# Design review: a nanobody against holo-[acyl-carrier-protein] synthase

Target, holo-[acyl-carrier-protein] synthase from Bacteroidota: MNIYGIGTDLVDIKRFDKKLANPQFVDLIFTIKEIDYCLSRKNSAESFAARFAAKEAYMKALGSGWTKEANFKEIEIIKDNQGKPFIQLHGESKVHFEKSHLKEIFVSLSHTTASASAFVIITK

Starting nanobody (VHH): QLQLVESGGGLVQAGGSMRLSCAASRNIARYSVGWHRQAPGKQRELVAKIFLHYTIYADSVKGRFTISRDNTKNTVYLQMNSLKVEDTAVYYCAAKTLLQAPAYWGQGTQVTVSS

The two are predicted to dock like this:
């Protein structure tokens, strides 16, 4: 197993909550599935912040930032049947990942009452 | 303090329609607002929730119920169509921010669907 990149991000939940009041921001960043999941949680702001942190961490691990090859809405955080998070890529972000001959994406999410964090490893 | 007052409940025949209203004492644009219901002997369950233009529905009401909001009137609505006897319950309006905090609740309005 070879590591291509590592990324991490921290998000202040109260500050991020202010951004969630802007529907254009929410529509730009999150998929419908992510919005539905986060709104179902008792701490919706935390769930949104964690997913934003994961998308940022992915972009850092890839080394690109926000481009058409690494777009927030195309980096979808989903959960398996046991509640484990993983990243599913769509669109141009998926094409770029495949063209770069990358193998796997690992993600871990964590939080306190004040902050949400994510850690991403991309293998090659 | 946010106060919520439900109205529009009552008796309706199966297959009929009914519209519930939840009037808020102040602006609710930043709140997630939901309708919950509790039938006798059952736990309170989420029926529908709205935040901004996003909506969530329980599986049992999808396609029959529509939640909407009018921010100029600080009011959230639940349009209930094709009503069934199992929709009989006390319907409660609830509002909370997206942060971890207790929700504000209304007093509830009775909906009774007769066969």
């Amino acid at each position: 197993m070879n590591i291509y990149g590592i990324g991490t991000d921290l998000v202040d939940i109260k500050r991020f909550d202010k951004k969630l009041a802007n529907p254009q921001f929410v529509d730009l960043i999150f998929t419908i599935k992510e919005i539905d999941y986060c709104l179902s949680r008792k701490n919706s702001a935390e769930s949104f912040a964690a997913r934003f942190a994961a998308k940022e961490a992915y972009m850092k691990a890839l080394g690109s930032g926000w481009t058409k090859e690494a777009n927030f809405k195309e980096i979808e955080i989903i959960k398996d049947n046991q509640g484990k998070p993983f990243i599913q890529l769509h669109g141009e972000s998926k094409v770029h990942f495949e063209k770069s001959h990358l193998k796997e994406i690992f993600v871990s999410l964590s939080h306190t009452t004040a902050s949400a964090s994510a850690f991403v490893i991309i293998t090659k | 303090q946010l106060q919520l007052v439900e109205s529009g409940g009552g008796l309706v025949q199966a297959g009929g329609s009914m519209r519930l209203s939840c009037a808020a004492s102040r602006n609710i644009a930043r709140y997630s607002v939901g309708w919950h219901r509790q039938a006798p002997g059952k736990q309170r369950e989420l029926v529908a929730k709205i935040f901004l233009h996003y909506t969530i529905y329980a599986d049992s009401v999808k396609g029959r119920f529509t939640i909407s909001r009018d921010n100029t009137k600080n009011t959230v609505y639940l349009q209930m169509n094709s009503l069934k006897v199992e929709d009989t319950a006390v319907y409660y309006c609830a509002a909370k921010t997206l942060l971890q905090a207790p929700a504000y609740w209304g007093q509830g309005t009775q909906v009774t669907v007769s066969s």

Numbering is sequential along each chain and follows no antibody scheme. The site was mostly helical, with a nonpolar surface formed by target Leu20, Val26, Ile35, Leu39 and Phe48. It also included acidic Asp17 and Asp27 and a basic loop from Arg41 to Asn43.

The binder's CDR1 met target Asp17 and Ala21, its CDR2 reached from Pro23 to Leu39, and its CDR3 lay mainly along the loop and the following helix. All structures and binding effects here are computed estimates that await testing by experiment. Each trial was compared with the baseline, the best design up to that point.

## The CDR1 and CDR3 flanks

After Arg30Leu + Lys96Ser, the first trial, predicted affinity was far lower. Binder Arg30 had formed a salt bridge with target Asp17 and rested against Ala21, while binder Lys96 had hydrogen-bonded to the backbone of target Lys42. The variant could not be placed reliably. Removing two long, positive side chains may have cost both polar links, but neither edit could be blamed individually.

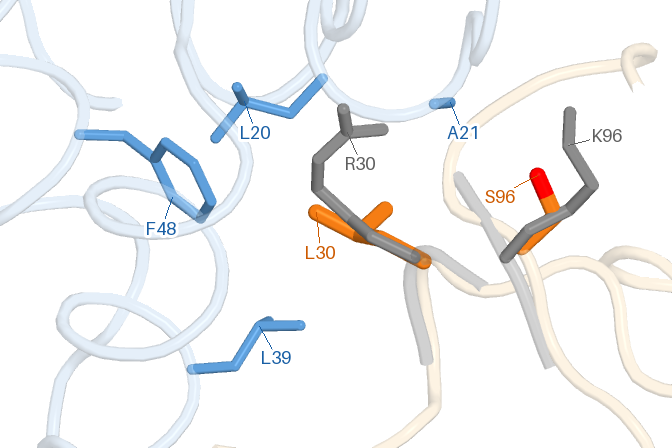
Arg30Leu + Lys96Ser, with the earlier binder overlaid on the new pose, old side chains in gray, new ones in orange, and target Leu20, Ala21, Leu39 and Phe48 in blue. The close-ups each come from a single predicted structure, whose polar contacts are dashed; the text follows the consensus of the predictions, so the two can differ.

Our calculations indicated that Pro102Asp favored complex formation, and it entered the baseline. Neither residue held a steady target contact. Elsewhere, binder Leu99 gained packing against target Ala45, and binder Gln100 lost its packing against Asn43. Replacing proline may have let CDR3 settle differently, although the contacts did not establish a cause.

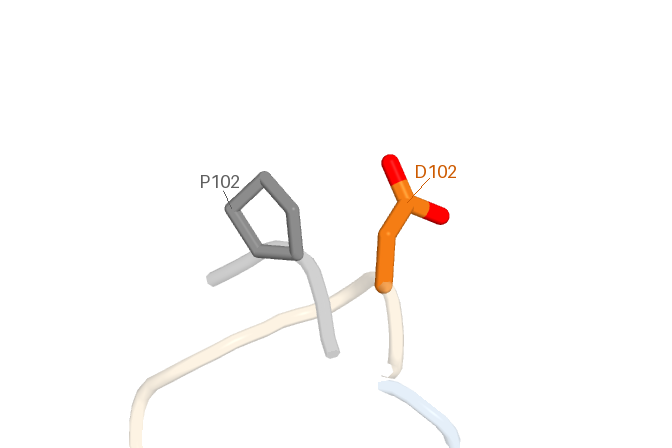
Pro102Asp, with no target residue near enough to draw.

## CDR2 and CDR3 along the helices

The predicted effect of Tyr54Leu + Ala101Ser on binding was strongly negative. Binder Tyr54 had packed against target Val26 and Ile35 and hydrogen-bonded to both the side chain and backbone of Asp27. Leucine kept only Ile35. Binder Ser101 gained a hydrogen bond to target Asn43, where alanine had only grazed the loop. Loss of the broad aromatic ring seemed the likelier cause, though the pair did not isolate it.

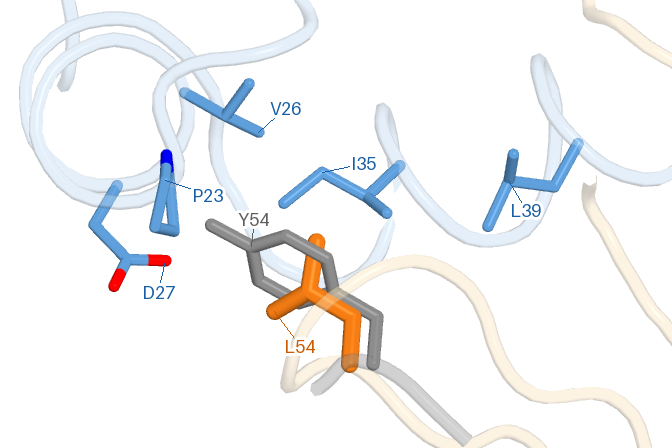
Tyr54Leu beside target Pro23, Val26, Asp27, Ile35 and Leu39.

After Ile56Leu + Leu98Lys, computed affinity fell sharply. Binder Ile56 had lain against target Asp36 and Leu39. Binder Leu98 had nestled among target Leu20, Ser44, Ala45 and Phe48, with a main-chain hydrogen bond to Ala45. No dependable pose emerged. Burying a lysine charge in that largely nonpolar spot was plausibly costly, but the altered branching at position 56 could also have contributed.

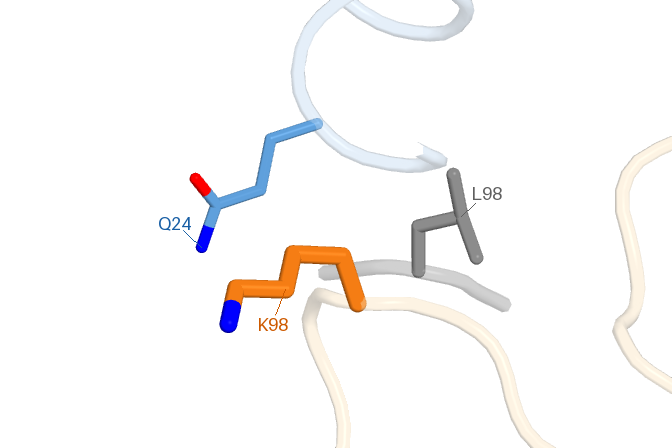
Leu98Lys and target Gln24, with the earlier binder overlaid on the new pose.

The calculations indicated that Leu52Val disfavored complex formation. Both binder side chains packed against target Pro23, so the contacts alone did not explain the difference. Valine is shorter and branches closer to the backbone, and it may have covered the proline ring less well.

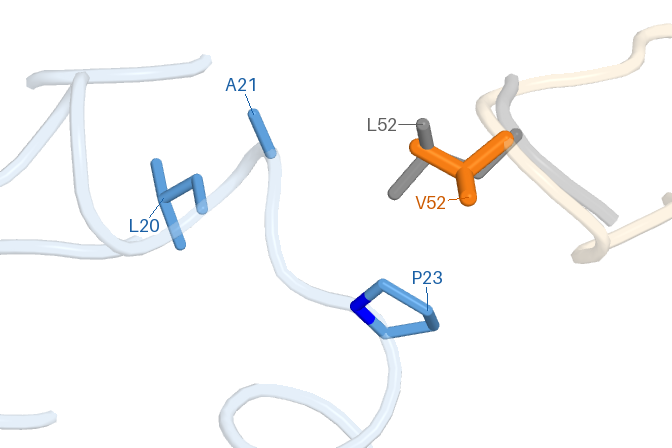
Leu52Val beside target Leu20, Ala21 and Pro23.

The modelled effect of His53Lys on binding was strongly negative. Binder His53 had only brushed target Pro23 and Asp27, whereas lysine formed a salt bridge with Asp27. Meanwhile, the bridge between binder Arg30 and target Asp17 disappeared. That exchange did not clearly account for so large a drop, but it showed that a new charge pair was no guarantee of a better design.

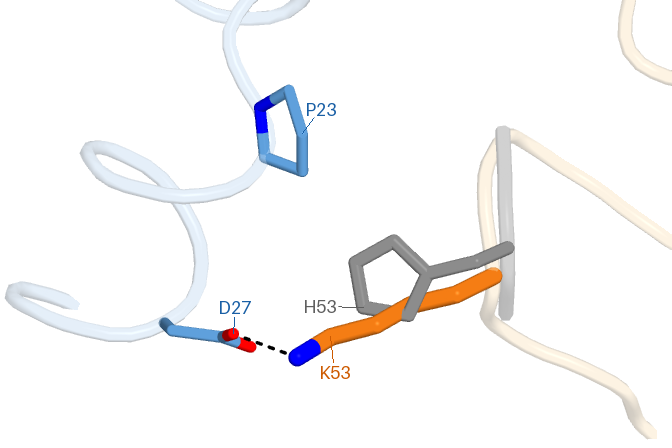
His53Lys beside target Pro23 and Asp27.

After Tyr54Asp, expected affinity was far lower. The binder lost the ring that had covered target Val26 and Ile35, and its placement became uncertain. Aspartate would also have put a negative charge near target Asp27. Together with the earlier leucine variant, this suggested that the position needed a large aromatic side chain.

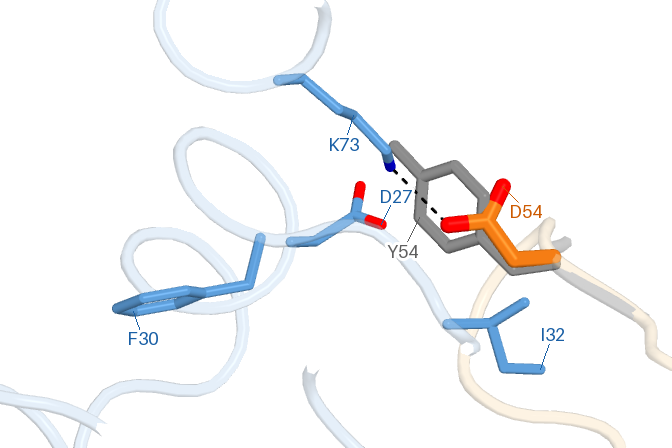
Tyr54Asp and target Asp27, Phe30, Ile32 and Lys73, with the earlier binder overlaid on the new pose.

## Around target Lys14 and Asp17

Our calculations indicated that Arg30Thr + Leu99Ala disfavored the complex. Binder Thr30 kept the contact with target Ala21 but lacked the salt bridge to Asp17. Binder Leu99 had packed against target Lys14, Asp17 and Ala45, while alanine reached only Asp17, through packing and a backbone hydrogen bond. A new contact between binder Ile56 and target Ser40 did not compensate. Reduced packing at position 99 was a plausible cause, though alanine was not tested alone.

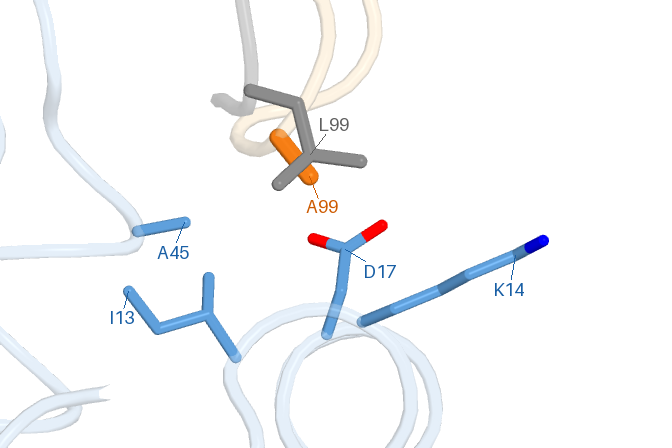
Leu99Ala among target Ile13, Lys14, Asp17 and Ala45.

Leu99Arg + Gln100Glu had a strongly negative effect on predicted binding. Binder Leu99 had supplied packing, whereas Gln100 had only skimmed target Lys42, and the variant gave no trustworthy pose. Arginine might have seemed a natural partner for target Asp17, but it would also have brought positive charge near Lys14. Its share of the loss could not be separated from that of glutamate.

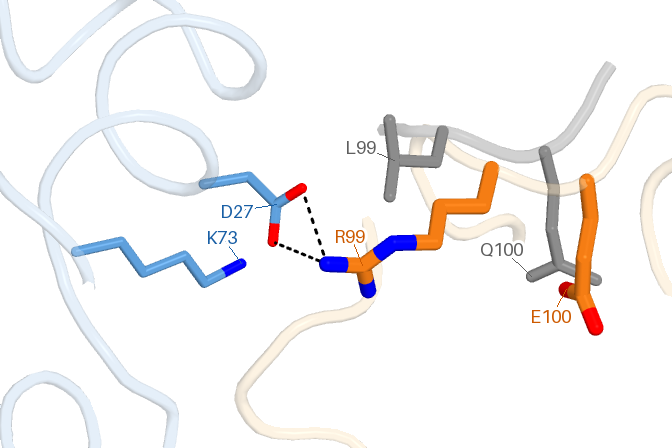
Leu99Arg + Gln100Glu and target Asp27 and Lys73, with the earlier binder overlaid on the new pose.

After Leu99Trp, modelled affinity was far lower. Leucine had fitted against target Lys14, Asp17 and Ala45, but with tryptophan the binder could not be positioned with confidence. The rigid double ring was probably too bulky. Taken together, the variants at position 99 pointed to a medium-sized nonpolar side chain.

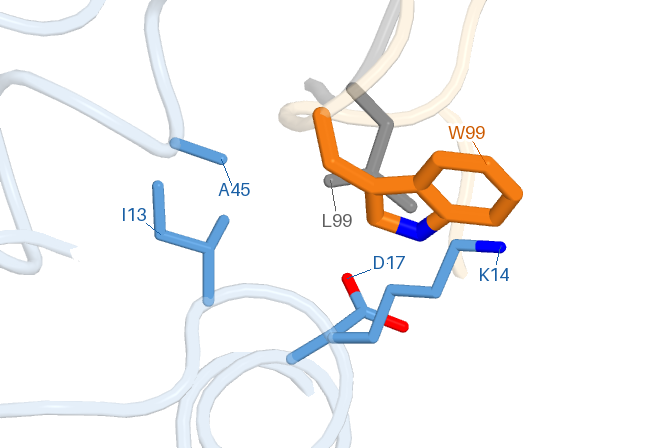
Leu99Trp with target Ile13, Lys14, Asp17 and Ala45.

## The nonpolar surface and its rim

The calculations indicated that Phe51Trp favored complex formation, and it was carried forward. Binder Phe51 had packed only against target Leu39. Tryptophan kept that contact and also reached Leu20, Val26, Ile35 and Phe48. Here the larger ring apparently had room, and it probably buried nonpolar surface that phenylalanine had left poorly covered.

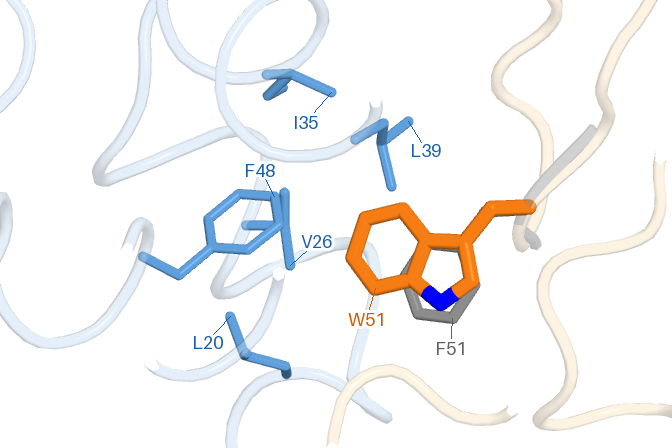
Phe51Trp among target Leu20, Val26, Ile35, Leu39 and Phe48.

The computed effect of Ser32Leu on binding was positive, so it joined the baseline. Binder Ser32 had made no lasting target contact, and leucine lightly touched target Leu39. It may have extended the nonpolar patch or supported neighboring binder side chains, since so faint a contact hardly explained the gain by itself.

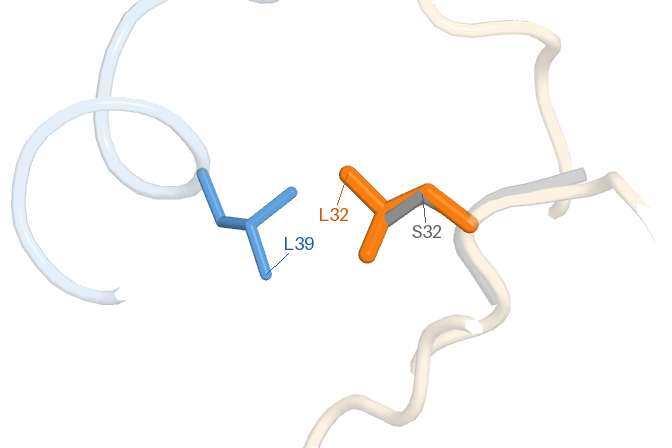
Ser32Leu beside target Leu39.

After Arg30Thr + His53Asn, predicted affinity was higher, and both edits were kept. Binder Thr30 stayed against target Ala21 without the salt bridge to Asp17. Binder His53 had hydrogen-bonded to target Asp27 in this baseline, whereas asparagine merely grazed Pro23. Binder Tyr54 also lost its hydrogen bond to Asp27.

These losses did not explain the gain, and neither edit could take sole credit. Exposed polar pairs compete with water, which may be why this design could do without them.

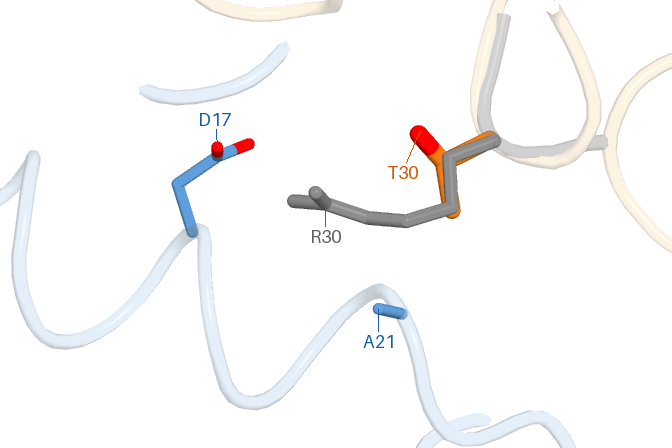
Arg30Thr beside target Asp17 and Ala21.

## The basic loop and adjoining helix

Our calculations indicated that Lys96Arg was roughly neutral toward complex formation, and lysine stayed. Binder Lys96 had hydrogen-bonded to the backbone of target Lys42, while arginine bonded to the backbone of Arg41 and to Ser44. A salt bridge that binder Asp102 had by then formed with target Lys42 was lost. Either long, positive side chain appeared able to engage this loop.

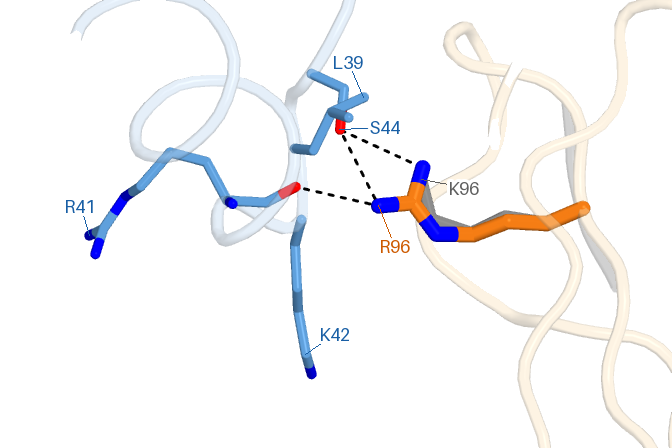
Lys96Arg beside target Leu39, Arg41, Lys42 and Ser44.

The predicted effect of Leu98Tyr on binding was strongly negative. Binder Leu98 had sat against target Ser44, Ala45 and Phe48, with its backbone bonded to that of Ala45. The variant had no reliable binding geometry. With the two main chains so close, there was probably little room for a longer, rigid side chain with a polar tip.

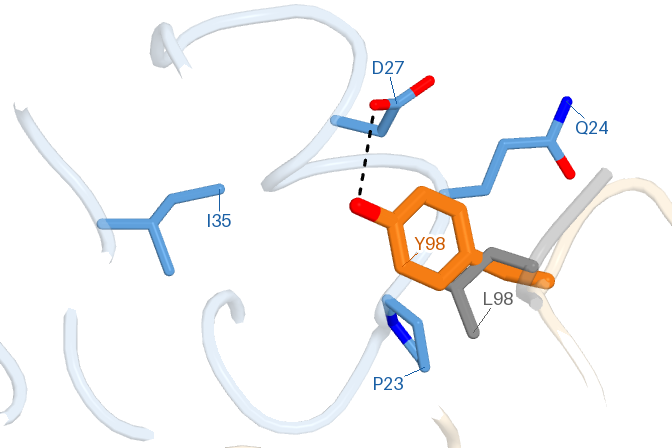
Leu98Tyr and target Pro23, Gln24, Asp27 and Ile35, with the earlier binder overlaid on the new pose.

After Asp102Arg, computed affinity was about the same, and aspartate was retained. The salt bridge to target Lys42 vanished, and binder Arg102 found no steady partner. Tolerance of a charge reversal suggested that the bridge contributed little, and that the earlier gain here had come mainly from replacing proline.

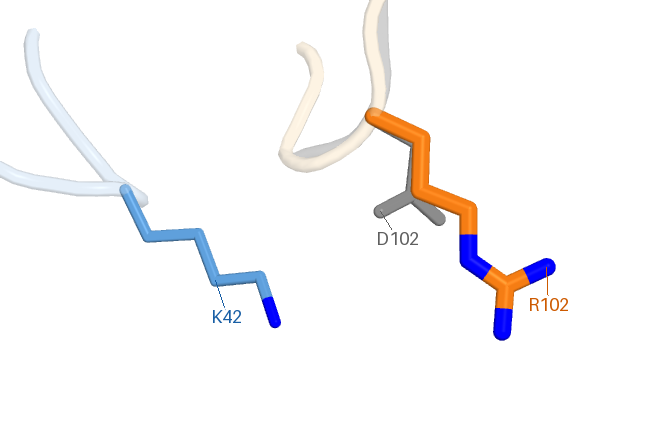
Asp102Arg with target Lys42.

## CDR2 around target Leu39

The calculations indicated that Lys49Leu disfavored complex formation. Binder Lys49 had donated a hydrogen bond to the backbone of target Leu39. Leucine, whose side chain cannot do so, made only glancing contact with Ile35, and the binder adopted a different pose. The lysine may therefore have helped to set the binder's orientation.

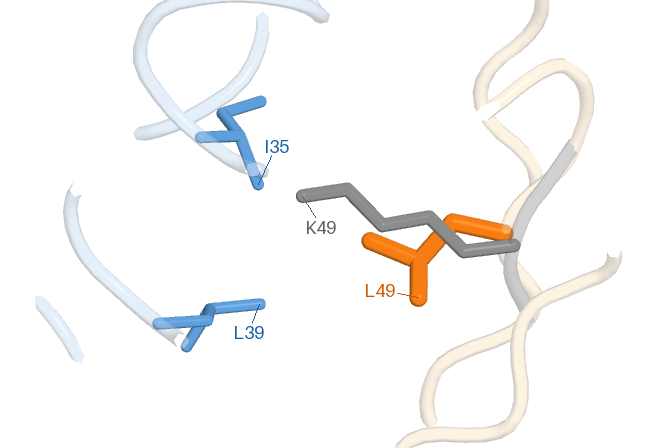
Lys49Leu and target Ile35 and Leu39, with the earlier binder overlaid on the new pose.

The modelled effect of Trp51Phe on binding was negative, so tryptophan remained. Phenylalanine kept target Leu39 but gave up Leu20, Val26, Ile35 and Phe48. Binder Leu98 regained contact with target Leu20 without making up the difference. The reversal supported the value of the larger ring in a second sequence background.

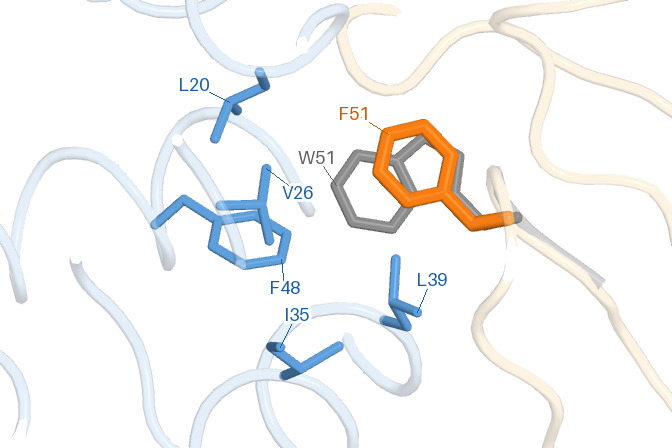
Trp51Phe among target Leu20, Val26, Ile35, Leu39 and Phe48.

## The whole interface

The highest-ranked design carried Arg30Thr + Ser32Leu + Phe51Trp + His53Asn + Pro102Asp. It was predicted to bind far better than the start, and its interface was modelled with confidence.

Final nanobody: QLQLVESGGGLVQAGGSMRLSCAASRNIATYLVGWHRQAPGKQRELVAKIWLNYTIYADSVKGRFTISRDNTKNTVYLQMNSLKVEDTAVYYCAAKTLLQADAYWGQGTQVTVSS

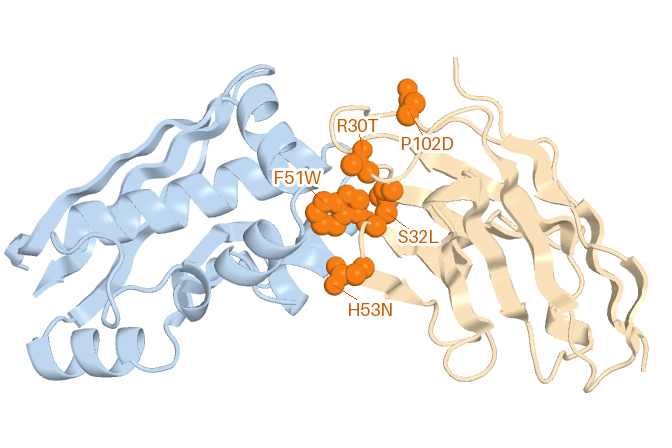
The final complex, with the target in pale blue, the binder in pale orange and side chains that differ from the start as orange spheres.

The predictions favored a binder built on well-fitted nonpolar packing. In CDR2, that meant tryptophan at 51 across target Leu20, Val26, Ile35, Leu39 and Phe48, tyrosine at 54 against Val26, Ile32 and Ile35, and leucine at 52 on Pro23. Binder Leu32 and Ile56 added cover around target Leu39, although Ile56 was never varied alone. In CDR3, leucine was preferred at both 98 and 99, next to target Ala45.

The favored polar contacts ran to the target backbone, from lysine at binder position 49 and lysine or arginine at 96. Small, neutral threonine and asparagine were favored as a pair at 30 and 53, while position 102 accepted either charge. The predictions argued against large aromatic rings at 98 or 99, and probably against positive charge there too. They also discouraged smaller side chains at 51, 52 or 54, lysine at 53, and reliance on salt bridges as a sign of improvement.